A nanobody against a DUF4314 domain-containing protein, one substitution at a time

The target is a DUF4314 domain-containing protein from Betaproteobacteria, and the binder is a nanobody of 121 residues. Structures and outcomes here are all computed: the verdicts on binding reflect how good each interface is predicted to look, and no experiment stands behind them.

Target sequence: MSKTARITGQVEYREGDGPGLPIRPGLVEYEESDEDVTVSWEDGDYRGSAAMPRSEWQRFLSSRDIELLD

Starting nanobody: QVQLVESGGGLVQAGGSLRLSCAASGFTVSSGEMHWYRQAPGKEREWVAAINGSSGSTHYADSVKGRFTISRDNAKNTVYLQMNSLKPEDTAVYYCNVLFIDSSGRPSDYWGQGTQVTVSS

The predicted pose of the binder on its target:
Amino acid sequence: MSKTARITGQVEYREGDGPGLPIRPGLVEYEESDEDVTVSWEDGDYRGSAAMPRSEWQRFLSSRDIELLD
Amino acid sequence: QVQLVESGGGLVQAGGSLRLSCAASGFTVSSGEMHWYRQAPGKEREWVAAINGSSGSTHYADSVKGRFTISRDNAKNTVYLQMNSLKPEDTAVYYCNVLFIDSSGRPSDYWGQGTQVTVSS
Repeated sequence: MSKTARITGQVEYREGDGPGLPIRPGLVEYEESDEDVTVSWEDGDYRGSAAMPRSEWQRFLSSRDIELLD
Repeated sequence: QVQLVESGGGLVQAGGSLRLSCAASGFTVSSGEMHWYRQAPGKEREWVAAINGSSGSTHYADSVKGRFTISRDNAKNTVYLQMNSLKPEDTAVYYCNVLFIDSSGRPSDYWGQGTQVTVSS
């Protein structure tokens, strides 16, 4: 079952060696695995999705750029 | 100037209903993501419900699913929280919140002053 969080700051994810790609602020769903956290959200008529290492997830929680909800 | 003003709180017996209103000014409610939070005395503020600005999708904390409904009226620039089957543990100050993305893409987060809801047994 997915859990809910809110992006309140500037949060980026990376695909490979490219520049970071922003995740839009607002309500997101997330699922944790052993090494990664997968985040998904609505953006207009489509859904976005990104994965980040648990260490990056923890960093954004510590900086309050991500707020855990239920 | 972004402003949010909550109203509709009061004293109600368990099992009763209340509808909270959040009148918005300085932005259009469909352009921001609107939330309700609540805070009981001595406890951390907790998230209750959200309505997505663009899609209008609604989301709820597990503790209120099936009992509370968030909605909006764009003509009145107002968001509502319909609270049914109220329980004493719903007693709290209820706050309206908006996450607004300005024209430069920067997030801004604004709060109302809150409205007290008291549920007696």

Residues are numbered sequentially along each chain. In its modelled pose, the starting design lays all three CDRs and part of its framework across the target. In CDR1, E33 packs on the target's G26 and L27 and its side chain hydrogen-bonds to the backbone of L27, while H35 packs on the target's R6. In CDR2, S55 and S57 hydrogen-bond to the target's E42, and H59 packs on L27. CDR3 brings N97 and D109 to R6, the first by a hydrogen bond and the second by a salt bridge, and sets L99, I101 and P107 against the target's P25, with P107 also touching T8 and G9. From the framework, Y37 reaches R6 and E67, W47 packs on L69 and D70, and D62 makes a backbone hydrogen bond to D70 despite the like charge nearby.

The first variant carries E33->K + N97->S, and the pair is predicted to destabilize the complex. In the starting design, E33 holds the target's G26 and L27, and N97 hydrogen-bonds to R6. The model finds no dependable placement for either new side chain. Lysine reverses the charge at 33, close to a target surface that includes the basic residues R6 and R24, which probably does not help, but the pair leaves the blame unassigned. The starting design remains the running best.

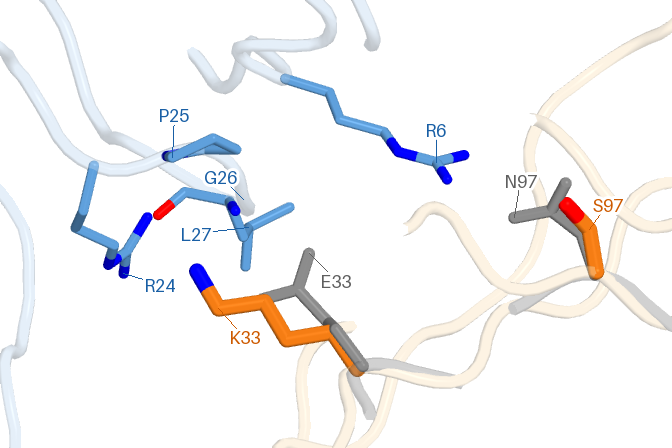
E33->K and N97->S laid onto the earlier design's pose, with the old side chains in gray, the new ones in orange and the target's R6, R24, P25, G26 and L27 in blue. These views use one predicted model apiece and draw its polar contacts as dashes; some don't hold up in repeat predictions, and the text doesn't count them.

Next comes L99->E, alone in CDR3. This substitution is predicted to be neutral. L99 packs on the target's P25 in the running best, and the glutamate has no reliably modelled position, so the contacts cannot say what replaces that packing. A greasy side chain against a proline is a sensible match, yet exchanging it for a charged one costs nothing visible here. With no gain, the variant is not carried forward.

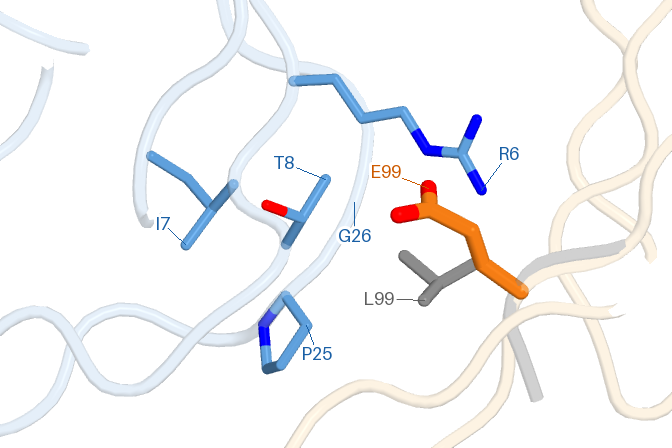
L99->E laid onto the earlier design's pose, with the target's R6, I7, T8, P25 and G26.

The same position is then given the shorter acid, L99->D. This variant scores below the running best, which stays unchanged. The leucine's packing on the target's P25 is again what is at stake, and again the new side chain is not placed with confidence. Aspartate has the same charge as glutamate, so charge alone does not account for the difference; its shorter reach may matter, though the contacts cannot confirm it.

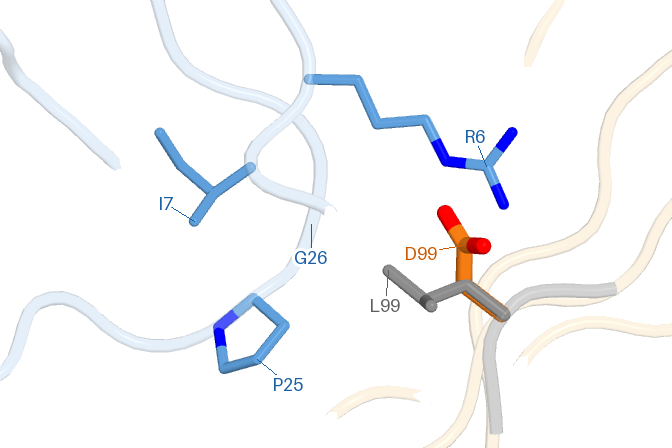
L99->D laid onto the earlier design's pose, with the target's R6, I7, P25 and G26.

E33->N returns to CDR1, this time as a single change, and it is predicted to be deleterious. Asparagine is still polar and can still hydrogen-bond, but it is shorter than glutamate and has no charge. The glutamate's packing on the target's G26 and L27, and its hydrogen bond to the backbone of L27, have no confidently modelled replacement. The likely reading is that position 33 needs the acid's length, its charge or both. E33 is kept.

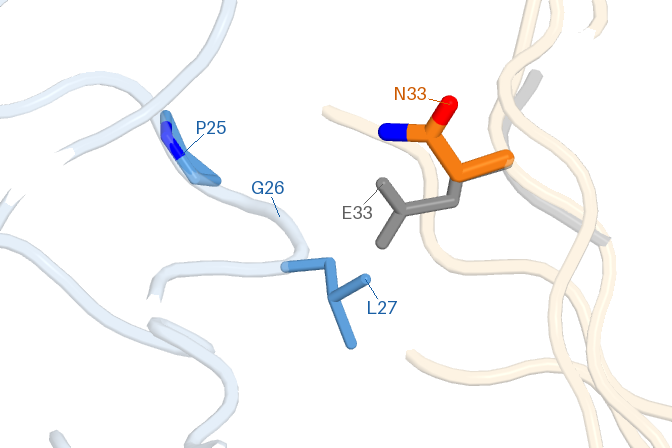
E33->N laid onto the earlier design's pose, with the target's P25, G26 and L27.

In CDR2, S57->N is predicted to be harmless, neither better nor worse than the running best. S57 hydrogen-bonds to the target's E42, and although the asparagine's pose is uncertain, it is also a small polar residue capable of hydrogen bonding, which may be why so little changes. The serine stays.

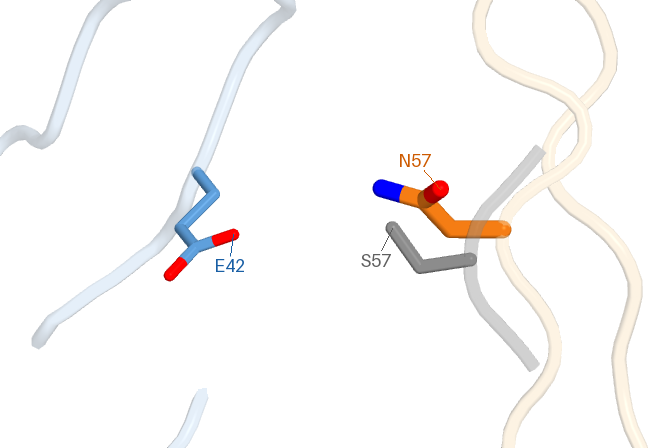
S57->N beside the target's E42.

H35->Y, back in CDR1, is predicted to stabilize the complex, and it becomes part of the running best. Histidine and tyrosine both pack on the target's R6, so the partner is the same. The framework's Y37 loses its hydrogen bond to the target's E67 along the way. A plausible reason for the net gain is tyrosine's larger aromatic ring, which offers more surface to the arginine's side chain.

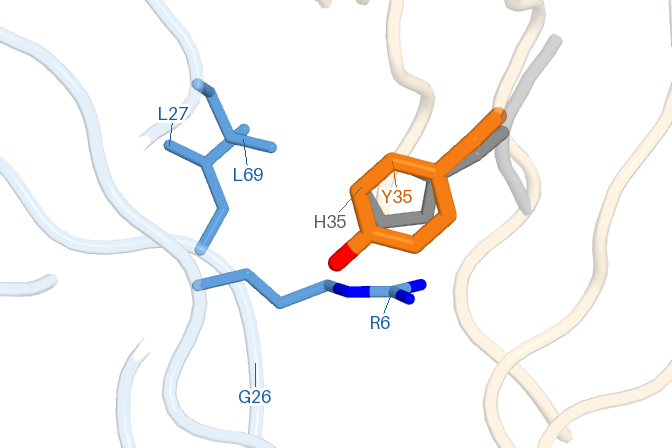
H35->Y with the target's R6, G26, L27 and L69.

With Y35 in place, P107->G is tried in CDR3. It scores above the running best and is carried forward. The proline's packing on the target's T8, G9 and P25 disappears, and in its place G107 forms a backbone-to-backbone hydrogen bond with T8. Nearby, S104 gains a backbone hydrogen bond to the target's Q10, and R106 now packs on Q10. Proline has no backbone N-H and is rigid, whereas glycine is the most flexible residue, so the loop is probably freer to pair with the target's backbone.

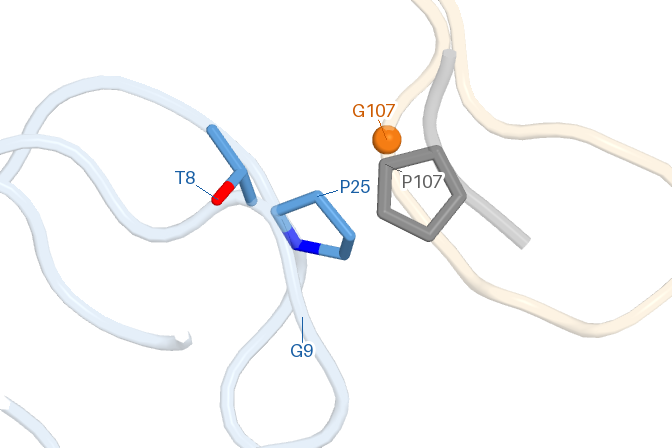
P107->G with the target's T8, G9 and P25.

The variant Y35->H + R106->E undoes the earlier CDR1 change and reverses a charge in CDR3. It is predicted to be strongly deleterious. H35 still packs on the target's R6 but lacks the hydrogen bond that Y35 makes to the backbone of L27 in the running best. E106 makes only slight contact with the target's Q10 and P25 where R106 packed on Q10, and S104 loses its backbone hydrogen bond to Q10. The target has acidic residues in this neighborhood, D65 among them, which may favor an arginine at 106, but the two substitutions cannot be separated. Y35 and R106 stay.

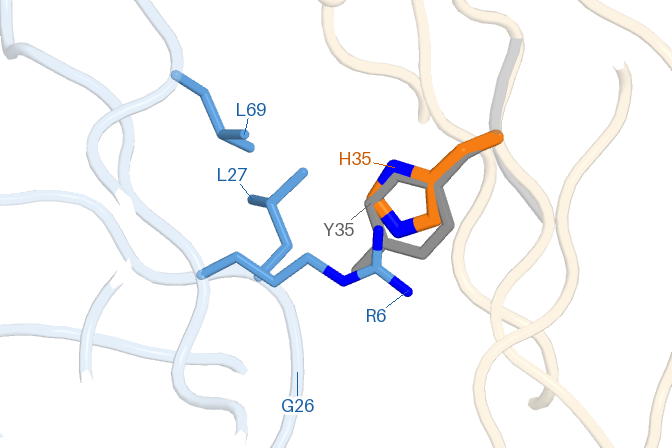
Y35->H with the target's R6, G26, L27 and L69.

H59->V, in CDR2, is predicted to destabilize the complex. Its contacts look intact: valine packs on the target's L27 as histidine did, and A50 joins in on the same leucine. What is lost is a polar, aromatic side chain, replaced by a smaller and purely greasy one; that may be the cost, though the contact list itself does not show it. H59 remains for now.

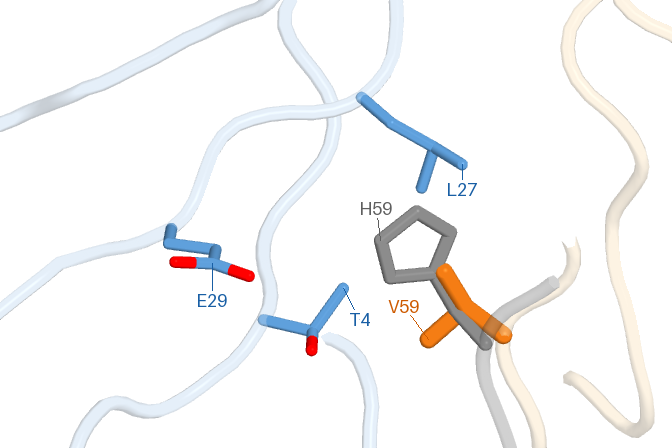
H59->V with the target's T4, L27 and E29.

H59->Y + L99->M changes CDR2 and CDR3 together. The pair is predicted to be beneficial, and both substitutions join the running best. Y59 keeps the packing on the target's L27, extends it to E29 and adds a hydrogen bond to E42. M99 packs on R6 and P25, just as L99 did. The new contacts all belong to Y59, which is suggestive, but no variant tests either change alone, so the credit remains shared.

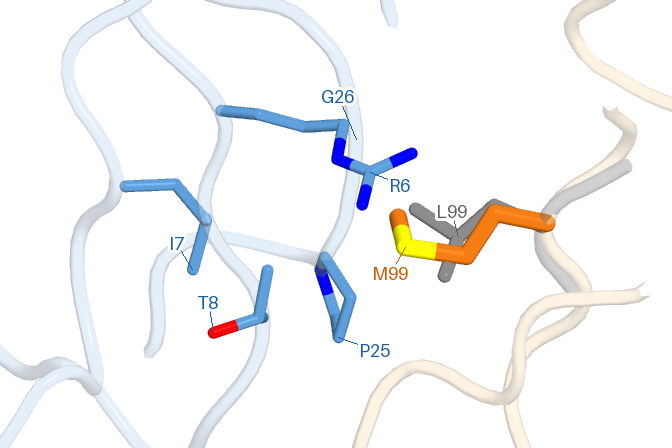
L99->M with the target's R6, I7, T8, P25 and G26.

N52->S + G107->A is predicted to be severely destabilizing. S52 keeps a hydrogen bond to the target's E42 but not the packing that N52 also provided. A107 packs on T8 in place of the backbone-to-backbone hydrogen bond. The damage spreads: Y59 loses its hydrogen bond to E42, M99 its packing on P25, and S104 its backbone hydrogen bond to Q10, against small gains from Y37 on R6 and A50 on L27. Even alanine's single methyl group may be unwelcome at 107, but N52->S shares the suspicion. Neither change is kept.

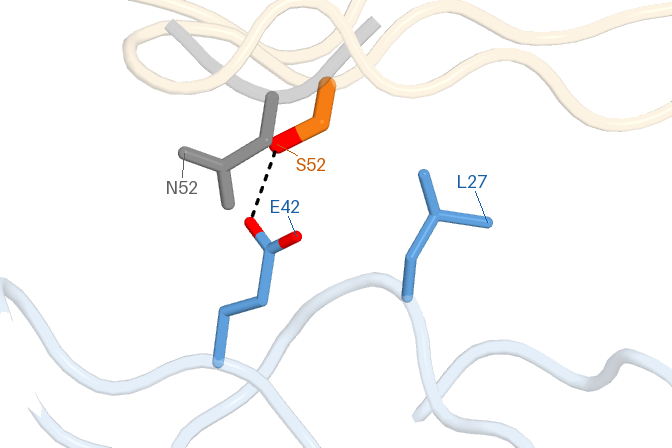
N52->S with the target's L27 and E42.

Y59->K tests the new tyrosine alone, and it scores below the running best. On paper the lysine does well, still packing on the target's L27 and E29 and forming a salt bridge with E29. A50, D62 and M99 pick up extra packing too, on L27, D70 and T8. The loss is the hydrogen bond to E42, together with the aromatic ring. One inference is that the ring is worth more here than a surface salt bridge. Y59 stays.

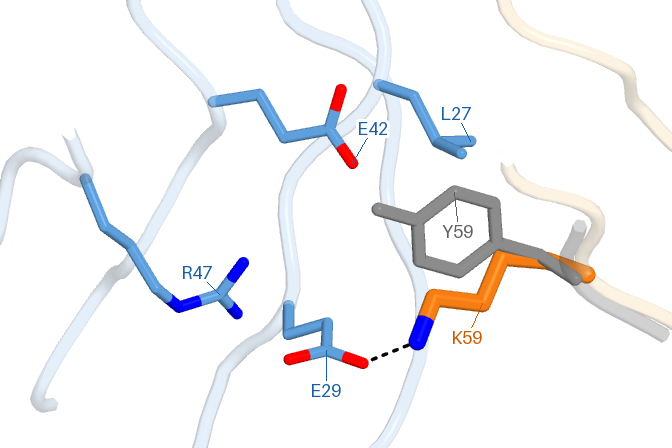
Y59->K with the target's L27, E29, E42 and R47.

E33->G + Y59->F is predicted to be strongly harmful. In the running best, E33 also forms a salt bridge with the target's R24, and glycine has no side chain to replace any of what it did; no stable contact remains at 33. F59 packs on T4, L27 and E29 but, without a hydroxyl, cannot hydrogen-bond to E42, and N52 loses its bond to E42 as well. Given that E33->N was already unfavorable alone, the missing glutamate is a likely contributor, but the share due to phenylalanine is unknown. The running best is unchanged.

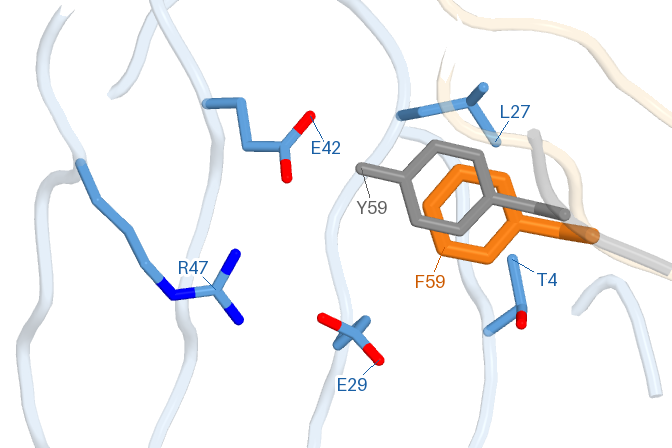
Y59->F with the target's T4, L27, E29, E42 and R47.

In CDR3, S104->K + D109->Q is predicted to be highly deleterious. K104 makes no lasting contact with the target, so the backbone hydrogen bond from S104 to Q10 is gone. Q109 still hydrogen-bonds to R6, but being neutral it cannot keep D109's salt bridge. N52's bond to E42, R106's salt bridge with D65 and G107's backbone pairing with T8 are lost as well. Losing the charge pair with R6 probably hurts, though how much is due to position 104 cannot be told. Both original residues stay.

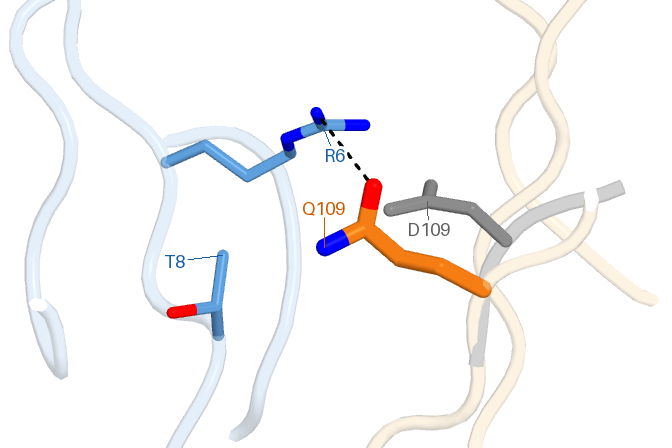
D109->Q with the target's R6 and T8.

S55->D + I101->E puts two acids into the binder, and the variant is predicted to be harmful. D55 sits near the target's E42, so a hydrogen bond gives way to two like charges, and N52 and S57 lose their own hydrogen bonds to E42. E101 still packs on P25, as I101 did. W47 drops its contact with T4, while Y37 and M99 gain contacts with E67 and T8. Repulsion at E42 is the simplest explanation, but I101->E may add to it. S55 and I101 are retained.

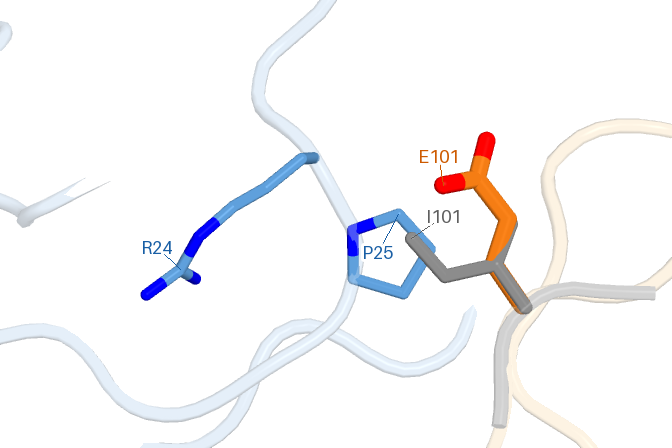
I101->E with the target's R24 and P25.

N97->G + G107->L is predicted to be markedly destabilizing. N97 hydrogen-bonds to the target's R6, which glycine has no side chain to do, and G107 pairs through its backbone with T8. Neither replacement has a trustworthy pose. A bulky leucine may crowd the close approach at 107, but the two effects cannot be divided. The running best stands.

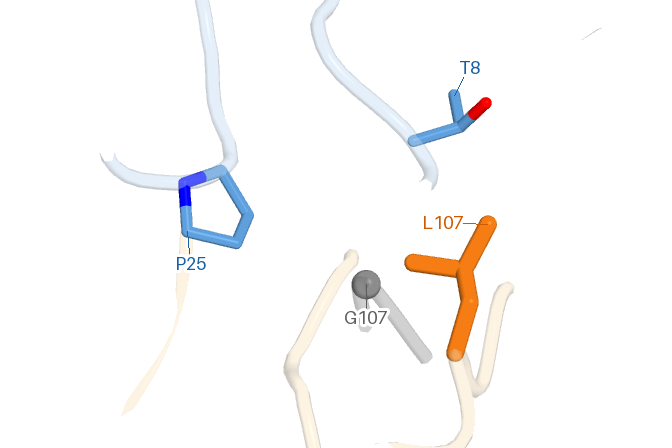
G107->L with the target's T8 and P25.

The overall best is therefore the variant carrying H35->Y, P107->G, H59->Y and L99->M, which is predicted to be far better than the starting design, with moderate confidence in its modelled interface.

Final nanobody: QVQLVESGGGLVQAGGSLRLSCAASGFTVSSGEMYWYRQAPGKEREWVAAINGSSGSTYYADSVKGRFTISRDNAKNTVYLQMNSLKPEDTAVYYCNVMFIDSSGRGSDYWGQGTQVTVSS

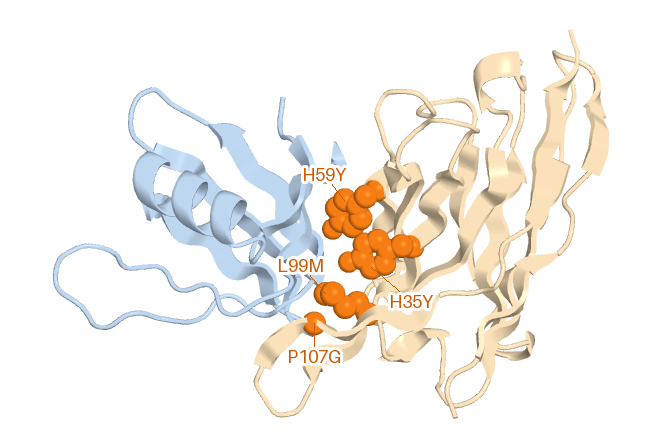
The whole final complex, with the target in pale blue, the binder in pale orange and the side chains that differ from the start as orange spheres.

Taken together, the predictions favor a binder that answers this target's charges and keeps close to its backbone. Position 33 wants glutamate, which meets the target's R24, G26 and L27; asparagine is unfavorable alone, and lysine and glycine appear only in losing pairs. Position 35 favors tyrosine over histidine against R6. Position 59 also favors tyrosine, which touches L27, E29 and E42: lysine falls short of it, valine falls short of the original histidine, and phenylalanine remains unresolved. At 107, glycine beats proline and lets the loop pair with T8, while alanine and leucine both fail in company, so added bulk there is a risk.

Around the target's R6, an acid at 109 and asparagine at 97 look worth keeping, though each was changed only alongside something else. The same doubt applies to N52 and S55, which hydrogen-bond to E42, and to R106, which can pair with D65. Small, neutral polar residues seem to suit the E42 side, where S57 tolerates asparagine and a new acid at 55 is a poor bet. Position 99 is more forgiving: leucine and methionine both serve against P25 and glutamate is tolerated, but aspartate is best avoided. Finally, a new contact is no guarantee of a better prediction, as the lysine at 59 shows with its salt bridge.